Scientist: The target is an IPExxxVDY family protein from unclassified Bacteroidota.

Target sequence: MKKKVIKLQINTEFKLIGIVSRLSAYKLSWLFNKEINTEFKQTHDLVLKSPGKDKVFVVFESDTNKDVTYRLIENKNDSGTLIRQLSNVDFLLKIDGGFSDKNIEHLIKKMRSIDDIIASLSIDILTLKQKEISLLN

Starting minibinder: GYTEKDAEAKLKKVLEAKRKGEPLPAPFIVPTPDGRGLPVNLNEFTLDELEKMLRKTLKAKREQ

This is the structural model for those sequences.
């Protein structure tokens, strides 16, 4: 059986949505606040140390609903790619808390109705390495 | 890169296979403006959603 259980050393109870868009992280976060009623605010960048030059990825977080926390994470920019096996998506939306599969489906449908969001799709986090999952903490 | 005709032809093949109950090619690659393509599980998308992604991609490519 390929499905990994909670025995990964890190939290695997979140949902992950991949997003394809030509918008900047700043415009995308603003668009989510406007269209999906999130309250994204920029937080600490994700920094990957590497020889030569660090890779820096912008992060926004929305905590307005006590049951659900959203993190919008840049996956690709001119400094590199955060999760290389997901190099086909520009942004990752991490969703923690009390969400259902139906809530995820509704959110994806809403995002697909937005012209500046070219694609959105659910990502099976069990296909990710533990190191990659820990980056999304 | 995908042309509009190539994308329509691929979508038509997917529609025919789904109507016939035949196995769909996996992964199906949806074109993206950067040319890398997006592999998708066709069971997670309606044909309308695939068509919208294609139209958005072609629009974005024309605006480059």
């Amino acid at each position: 059986m390929k499905k990994k259980v909670i025995k990964l050393q890190i939290n695997t109870e979140f949902k992950l949505i991949g997003i394809v868009s030509r918008l900047s992280a700043y415009k995308l976060s603003w668009l989510f606040n406007k269209e999906i009623n999130t309250e994204f605010k920029q937080t600490h960048d994700l920094v990957l140390k590497s020889p030569g030059k660090d890779k820096v990825f912008v992060v926004f977080e929305s905590d307005t609903n006590k049951d659900v926390t959203y993190r919008l994470i840049e996956n690709k920019n001119d400094s590199g790619t955060l999760i290389r096996q997901l190099s086909n998506v520009d942004f990752l939306l991490k969703i923690d808390g009390g969400f259902s599969d139906k809530n995820i489906e509704h959110l994806i449908k809403k995002m697909r109705s937005i012209d500046d969001i070219i694609a959105s799709l659910s990502i099976d986090i069990l296909t990710l390495k533990q190191k990659e999952i820990s980056l999304l903490n | 890169g995908y042309t509009e005709k190539d994308a329509e032809a691929k979508l038509k093949k997917v529609l025919e296979a789904k109507r016939k109950g035949e196995p769909l090619p996996a992964p199906f690659i949806v074109p993206t403006p950067d040319g890398r393509g997006l592999p998708v599980n066709l069971n997670e998308f309606t044909l309308d959603e695939l068509e919208k992604m294609l139209r958005k991609t072609l629009k974005a490519k024309r605006e480059q």

All structures and binding outcomes here are computed predictions, not measurements.

Would K56E, in the binder's second helix, help or hurt the interaction?

Colleague: Hurt badly, the predictions say. Lys56 hydrogen-bonds to the backbone of target Arg112, Ile114 and Ile117 and rests against Asp115 and Ile118. With glutamate, no reliable pose emerges, probably because it cannot donate those bonds.

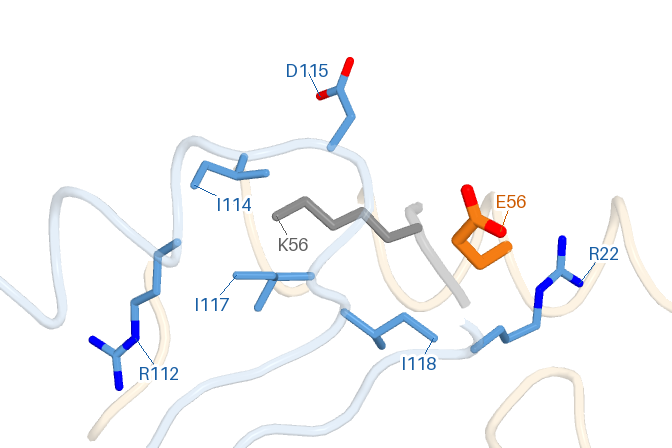
K56E with target Arg22, Arg112, Ile114, Asp115, Ile117 and Ile118, showing the old side chain gray, the new one orange and target residues blue. Only one of the repeated predictions is pictured each time, with dashes for its possible hydrogen bonds; some don't hold up in repeat predictions, and the text doesn't count them.

Scientist: Tighter or looser binding after R36Q, in the second strand?

Colleague: Neither, really, as modelled, so we keep the starting design. Arg36 sits near target Lys76, another positive charge. Glutamine removes that pairing, hydrogen-bonds to target Ser87 and leans on Asn88, without a net gain.

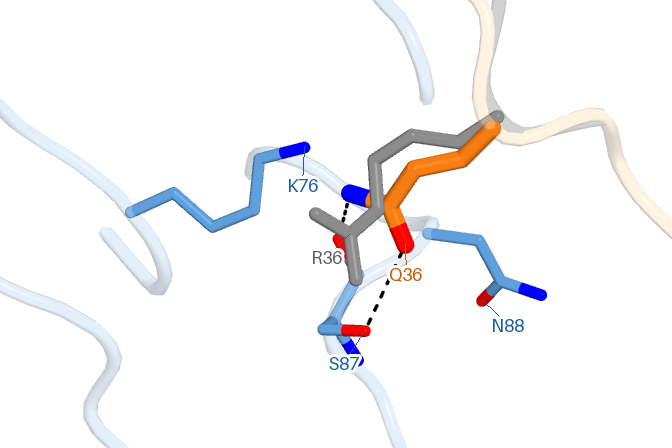
R36Q with target Lys76, Ser87 and Asn88.

Scientist: Is the G37Y variant, next along that strand, an upgrade or a downgrade?

Colleague: A predicted sideways move, so it is dropped. Both residues hydrogen-bond to target Asn88 through their backbone, which may explain the tolerance. Binder Arg36 gains contacts with target Lys76 and Asn88, to no evident benefit.

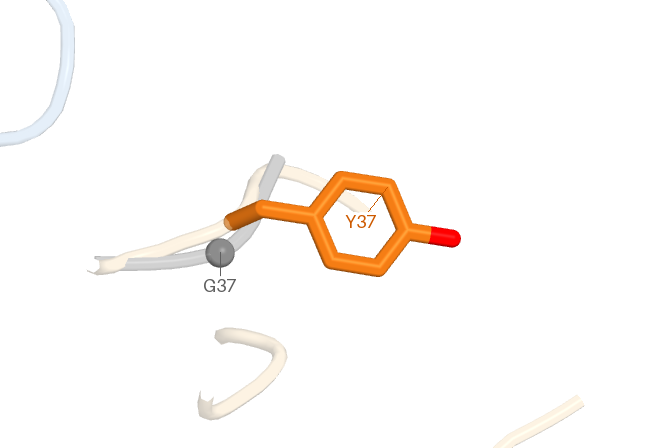
G37Y, with no target residue close enough to draw.

Scientist: Does M53W, in the second helix, bind less well than the best design so far?

Colleague: Yes, far less well in the prediction. Met53 lies against target Ala119, while the tryptophan variant finds no convincing placement. Its rigid rings may be too bulky for a spot that suits flexible methionine.

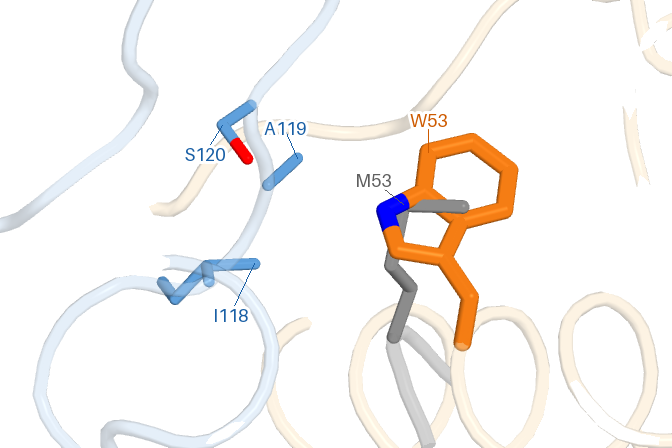
M53W laid onto the earlier design's pose, with target Ile118, Ala119 and Ser120.

Scientist: Would tryptophan help or hurt in a loop, as F45W?

Colleague: Neither, really; predicted binding is about the same. Phe45 nestles against target Arg112, and tryptophan keeps that contact while also reaching Ala119. There seems to be room for a larger ring but no reward, so phenylalanine stays.

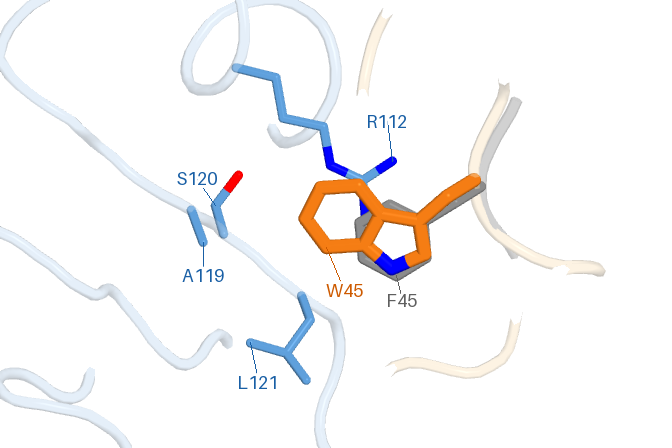
F45W with target Arg112, Ala119, Ser120 and Leu121.

Scientist: Back in the second helix, tighter or looser after K56S?

Colleague: Looser, by prediction, with no dependable pose. Serine can donate a hydrogen bond, but is probably too short to reach the target backbone that lysine engages. Simply avoiding negative charge here is not enough.

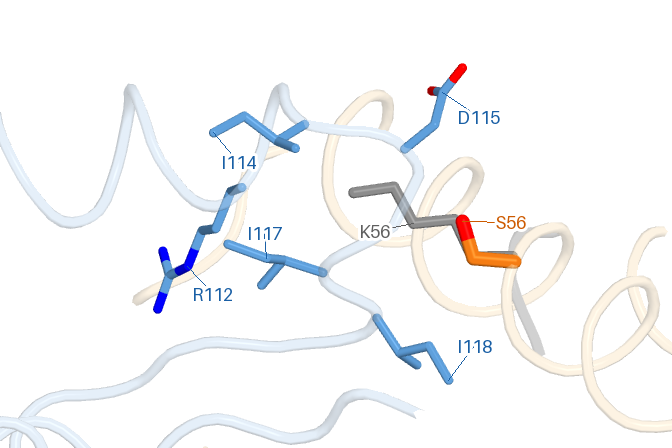
K56S with target Arg112, Ile114, Asp115, Ile117 and Ile118.

Scientist: Is E49D, in the same helix, an upgrade or a downgrade?

Colleague: A computed downgrade. Glu49 lies against target Arg112 and forms a salt bridge with it. Aspartate keeps the charge, yet the binder's placement becomes uncertain, suggesting that the bridge needs glutamate's extra carbon of reach.

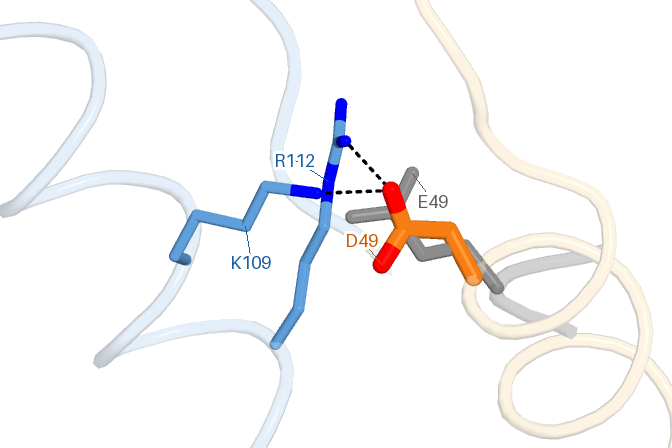
E49D with target Lys109 and Arg112.

Scientist: Does G1S, at the binder's amino terminus, bind less well than the best design so far?

Colleague: No, it is predicted to bind better, and we carry it forward. Neither residue touches the target steadily. Binder Gln64 now meets target Arg22, but the contacts don't explain how this edit would cause that.

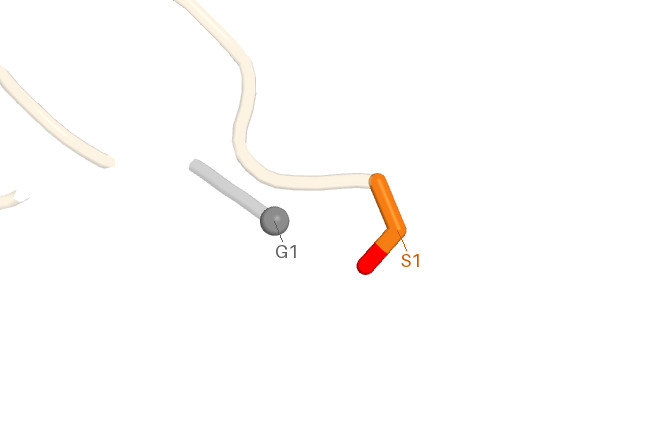
G1S, with the old binder laid onto the new pose and no target residue near enough to draw.

Scientist: With Ser1 in place, would the loop edit E44K help or hurt?

Colleague: It is expected to hurt. Either residue hydrogen-bonds through its backbone to target Arg112, so that contact doesn't explain the loss. Perhaps positive charge is unwelcome in the arginine's vicinity.

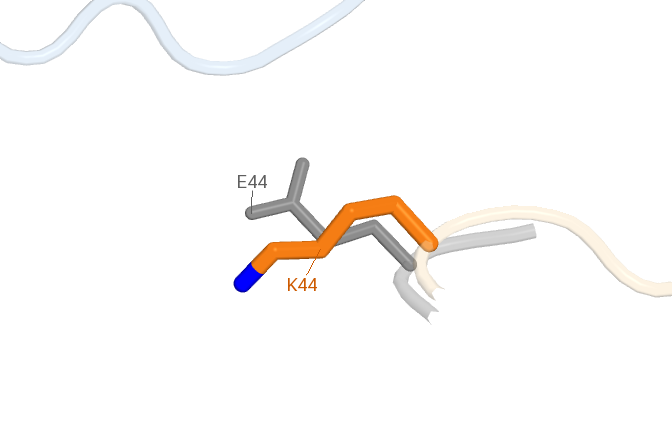
E44K, with no target residue close enough to draw.

Scientist: Tighter or looser after R36N, in the second strand?

Colleague: Looser, as computed. In the best design so far, Arg36 remains near target Lys76 but also hydrogen-bonds to Ser87's backbone, rests on Asn88 and forms a salt bridge with Asp90. Asparagine only grazes Asn88. Since the longer glutamine is tolerated in the starting design, reach may matter more than charge.

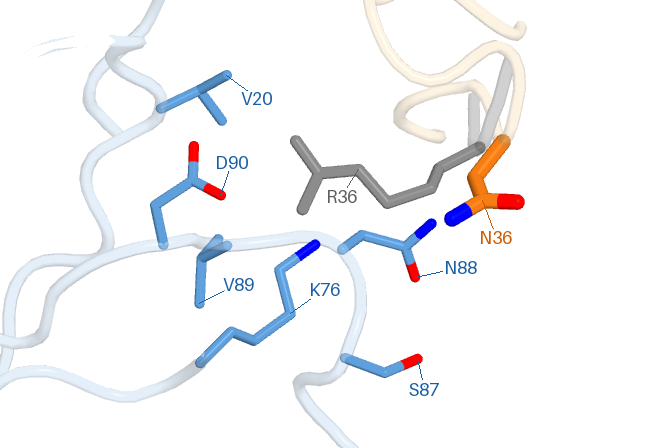
R36N with target Val20, Lys76, Ser87, Asn88, Val89 and Asp90.

Scientist: Is T57N, in the second helix, an upgrade or a downgrade?

Colleague: A predicted downgrade. Both residues just brush target Ile118, and binder Ala60 gains packing against target Arg22, so the contacts offer little explanation. The more polar asparagine may be a poorer neighbour for isoleucine.

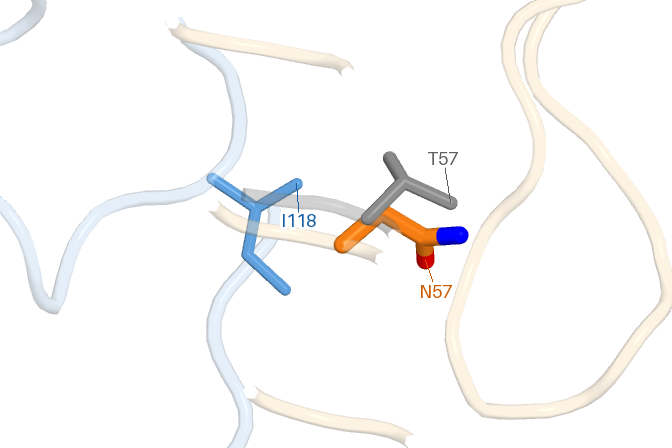
T57N with target Ile118.

Scientist: Does E22K, in a binder loop, bind less well than the best design so far?

Colleague: No, it is modelled as binding far better, and joins G1S. Neither glutamate nor lysine makes a lasting target contact here. Longer-range electrostatics or an effect on the binder's fold could contribute, but the cause is unclear.

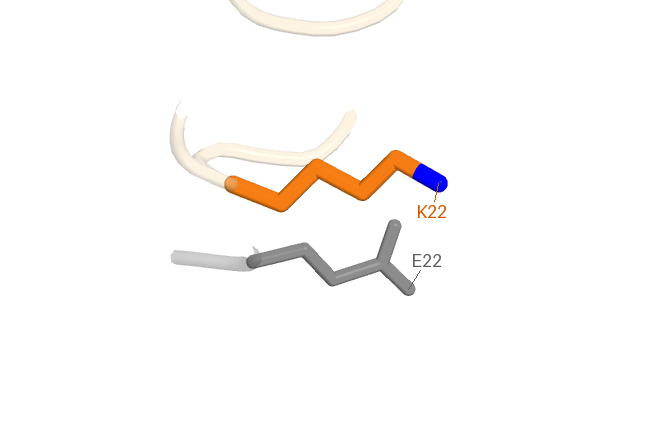
E22K, with the old binder laid onto the new pose and no target residue near enough to draw.

Scientist: Now that the binder carries Lys22, would E44K help or hurt?

Colleague: Hurt again, according to the prediction. This loop position still keeps its backbone hydrogen bond to target Arg112. The same loss in both backgrounds suggests that the side chain matters beyond that bond.

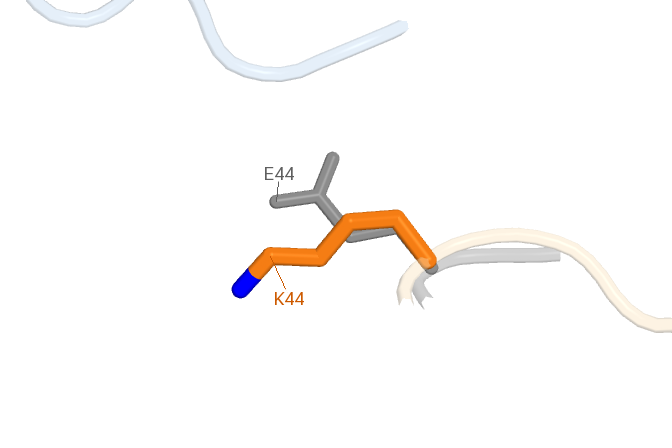
E44K in the binder carrying Lys22, with no target residue close enough to draw.

Scientist: Tighter or looser after E49R, in the second helix?

Colleague: Far looser in the prediction, with no trustworthy pose. Glutamate's salt bridge to target Arg112 would give way to two facing positive charges. Taken with E49D, this suggests that both charge and length count.

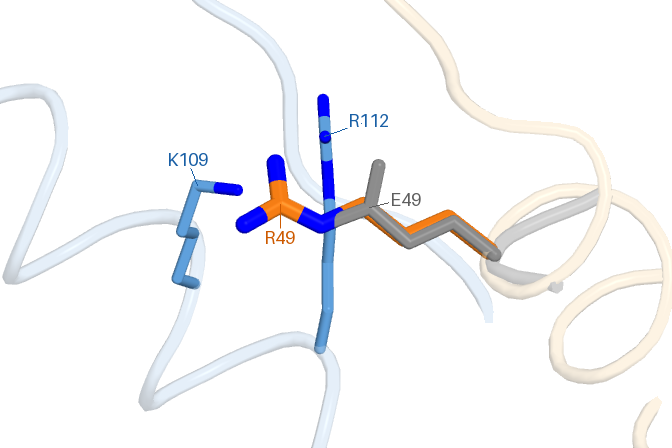
E49R laid onto the earlier design's pose, with target Lys109 and Arg112.

Scientist: Is K56L, further along that helix, an upgrade or a downgrade?

Colleague: A large predicted downgrade. Leucine still rests against target Asp115 and Ile118 but loses lysine's hydrogen bonds. Binder Lys52 now bonds to the backbone of target Arg112 and Ser113 and pairs with Asp115, while binder Thr32 and Pro33 lose contact with target Val20 and Arg22, respectively. Packing alone apparently cannot replace Lys56's charged tip.

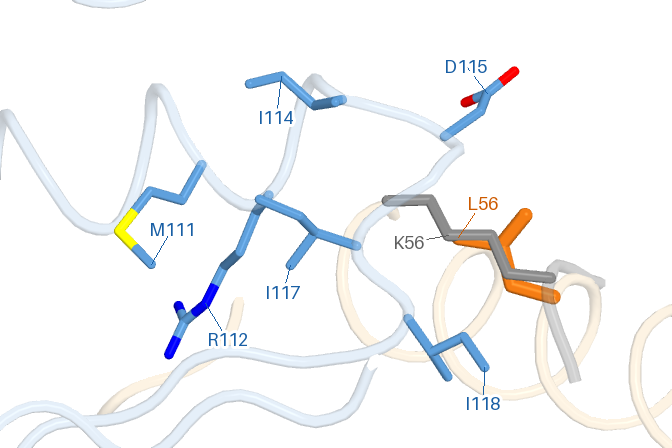
K56L with target Met111, Arg112, Ile114, Asp115, Ile117 and Ile118.

Scientist: Does the neighbouring T57V variant bind less well than the best design so far?

Colleague: No, its predicted binding is better, and the edit is kept. Valine, like threonine, only skims target Ile118. It has a similar shape with a methyl replacing the hydroxyl, so alongside T57N it hints that this position prefers a nonpolar side chain.

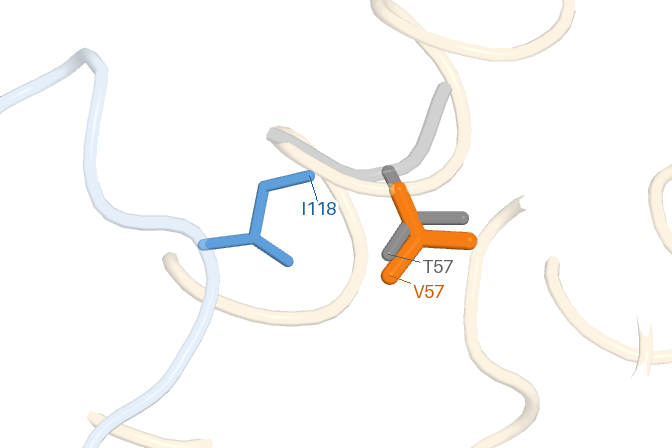
T57V with target Ile118.

Scientist: Which design is best overall?

Colleague: The one combining G1S, E22K and T57V. It is predicted to bind far better than the start, with a confidently modelled interface.

Its sequence: SYTEKDAEAKLKKVLEAKRKGKPLPAPFIVPTPDGRGLPVNLNEFTLDELEKMLRKVLKAKREQ

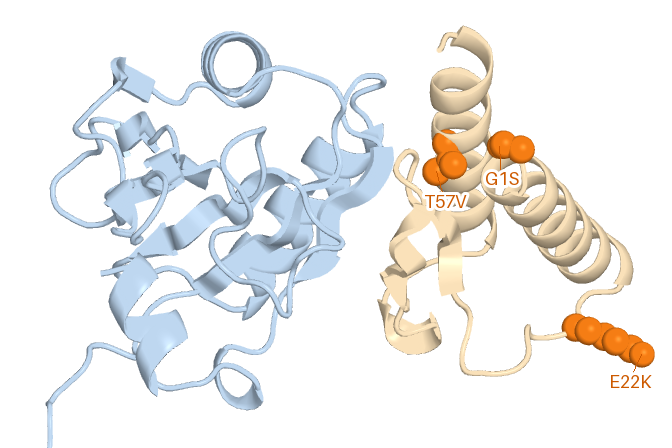
The final complex, with the target pale blue, the binder pale orange and side chains that differ from the start as orange spheres.

Scientist: So what does this target want from a binder?

Colleague: The predictions favor a second helix offering Lys56 to the backbone of target Arg112, Ile114 and Ile117, the long, acidic Glu49 to target Lys109 and Arg112, and the flexible, nonpolar Met53 to target Ile118 and Ala119. In the nearby binder loop, they prefer glutamate to lysine at 44 and accept either aromatic tried at 45.

On the binder's second strand, position 37 bonds through its backbone to target Asn88, Leu38 lies against target Asn88 and Leu121, and position 36 seems to need a long polar side chain. The predictions also favor binder Ser1, Lys22 and Val57, despite little or no direct contact. They argue against replacing Lys56, shortening Glu49 or reversing its charge, and placing tryptophan at 53 or asparagine at 36 or 57.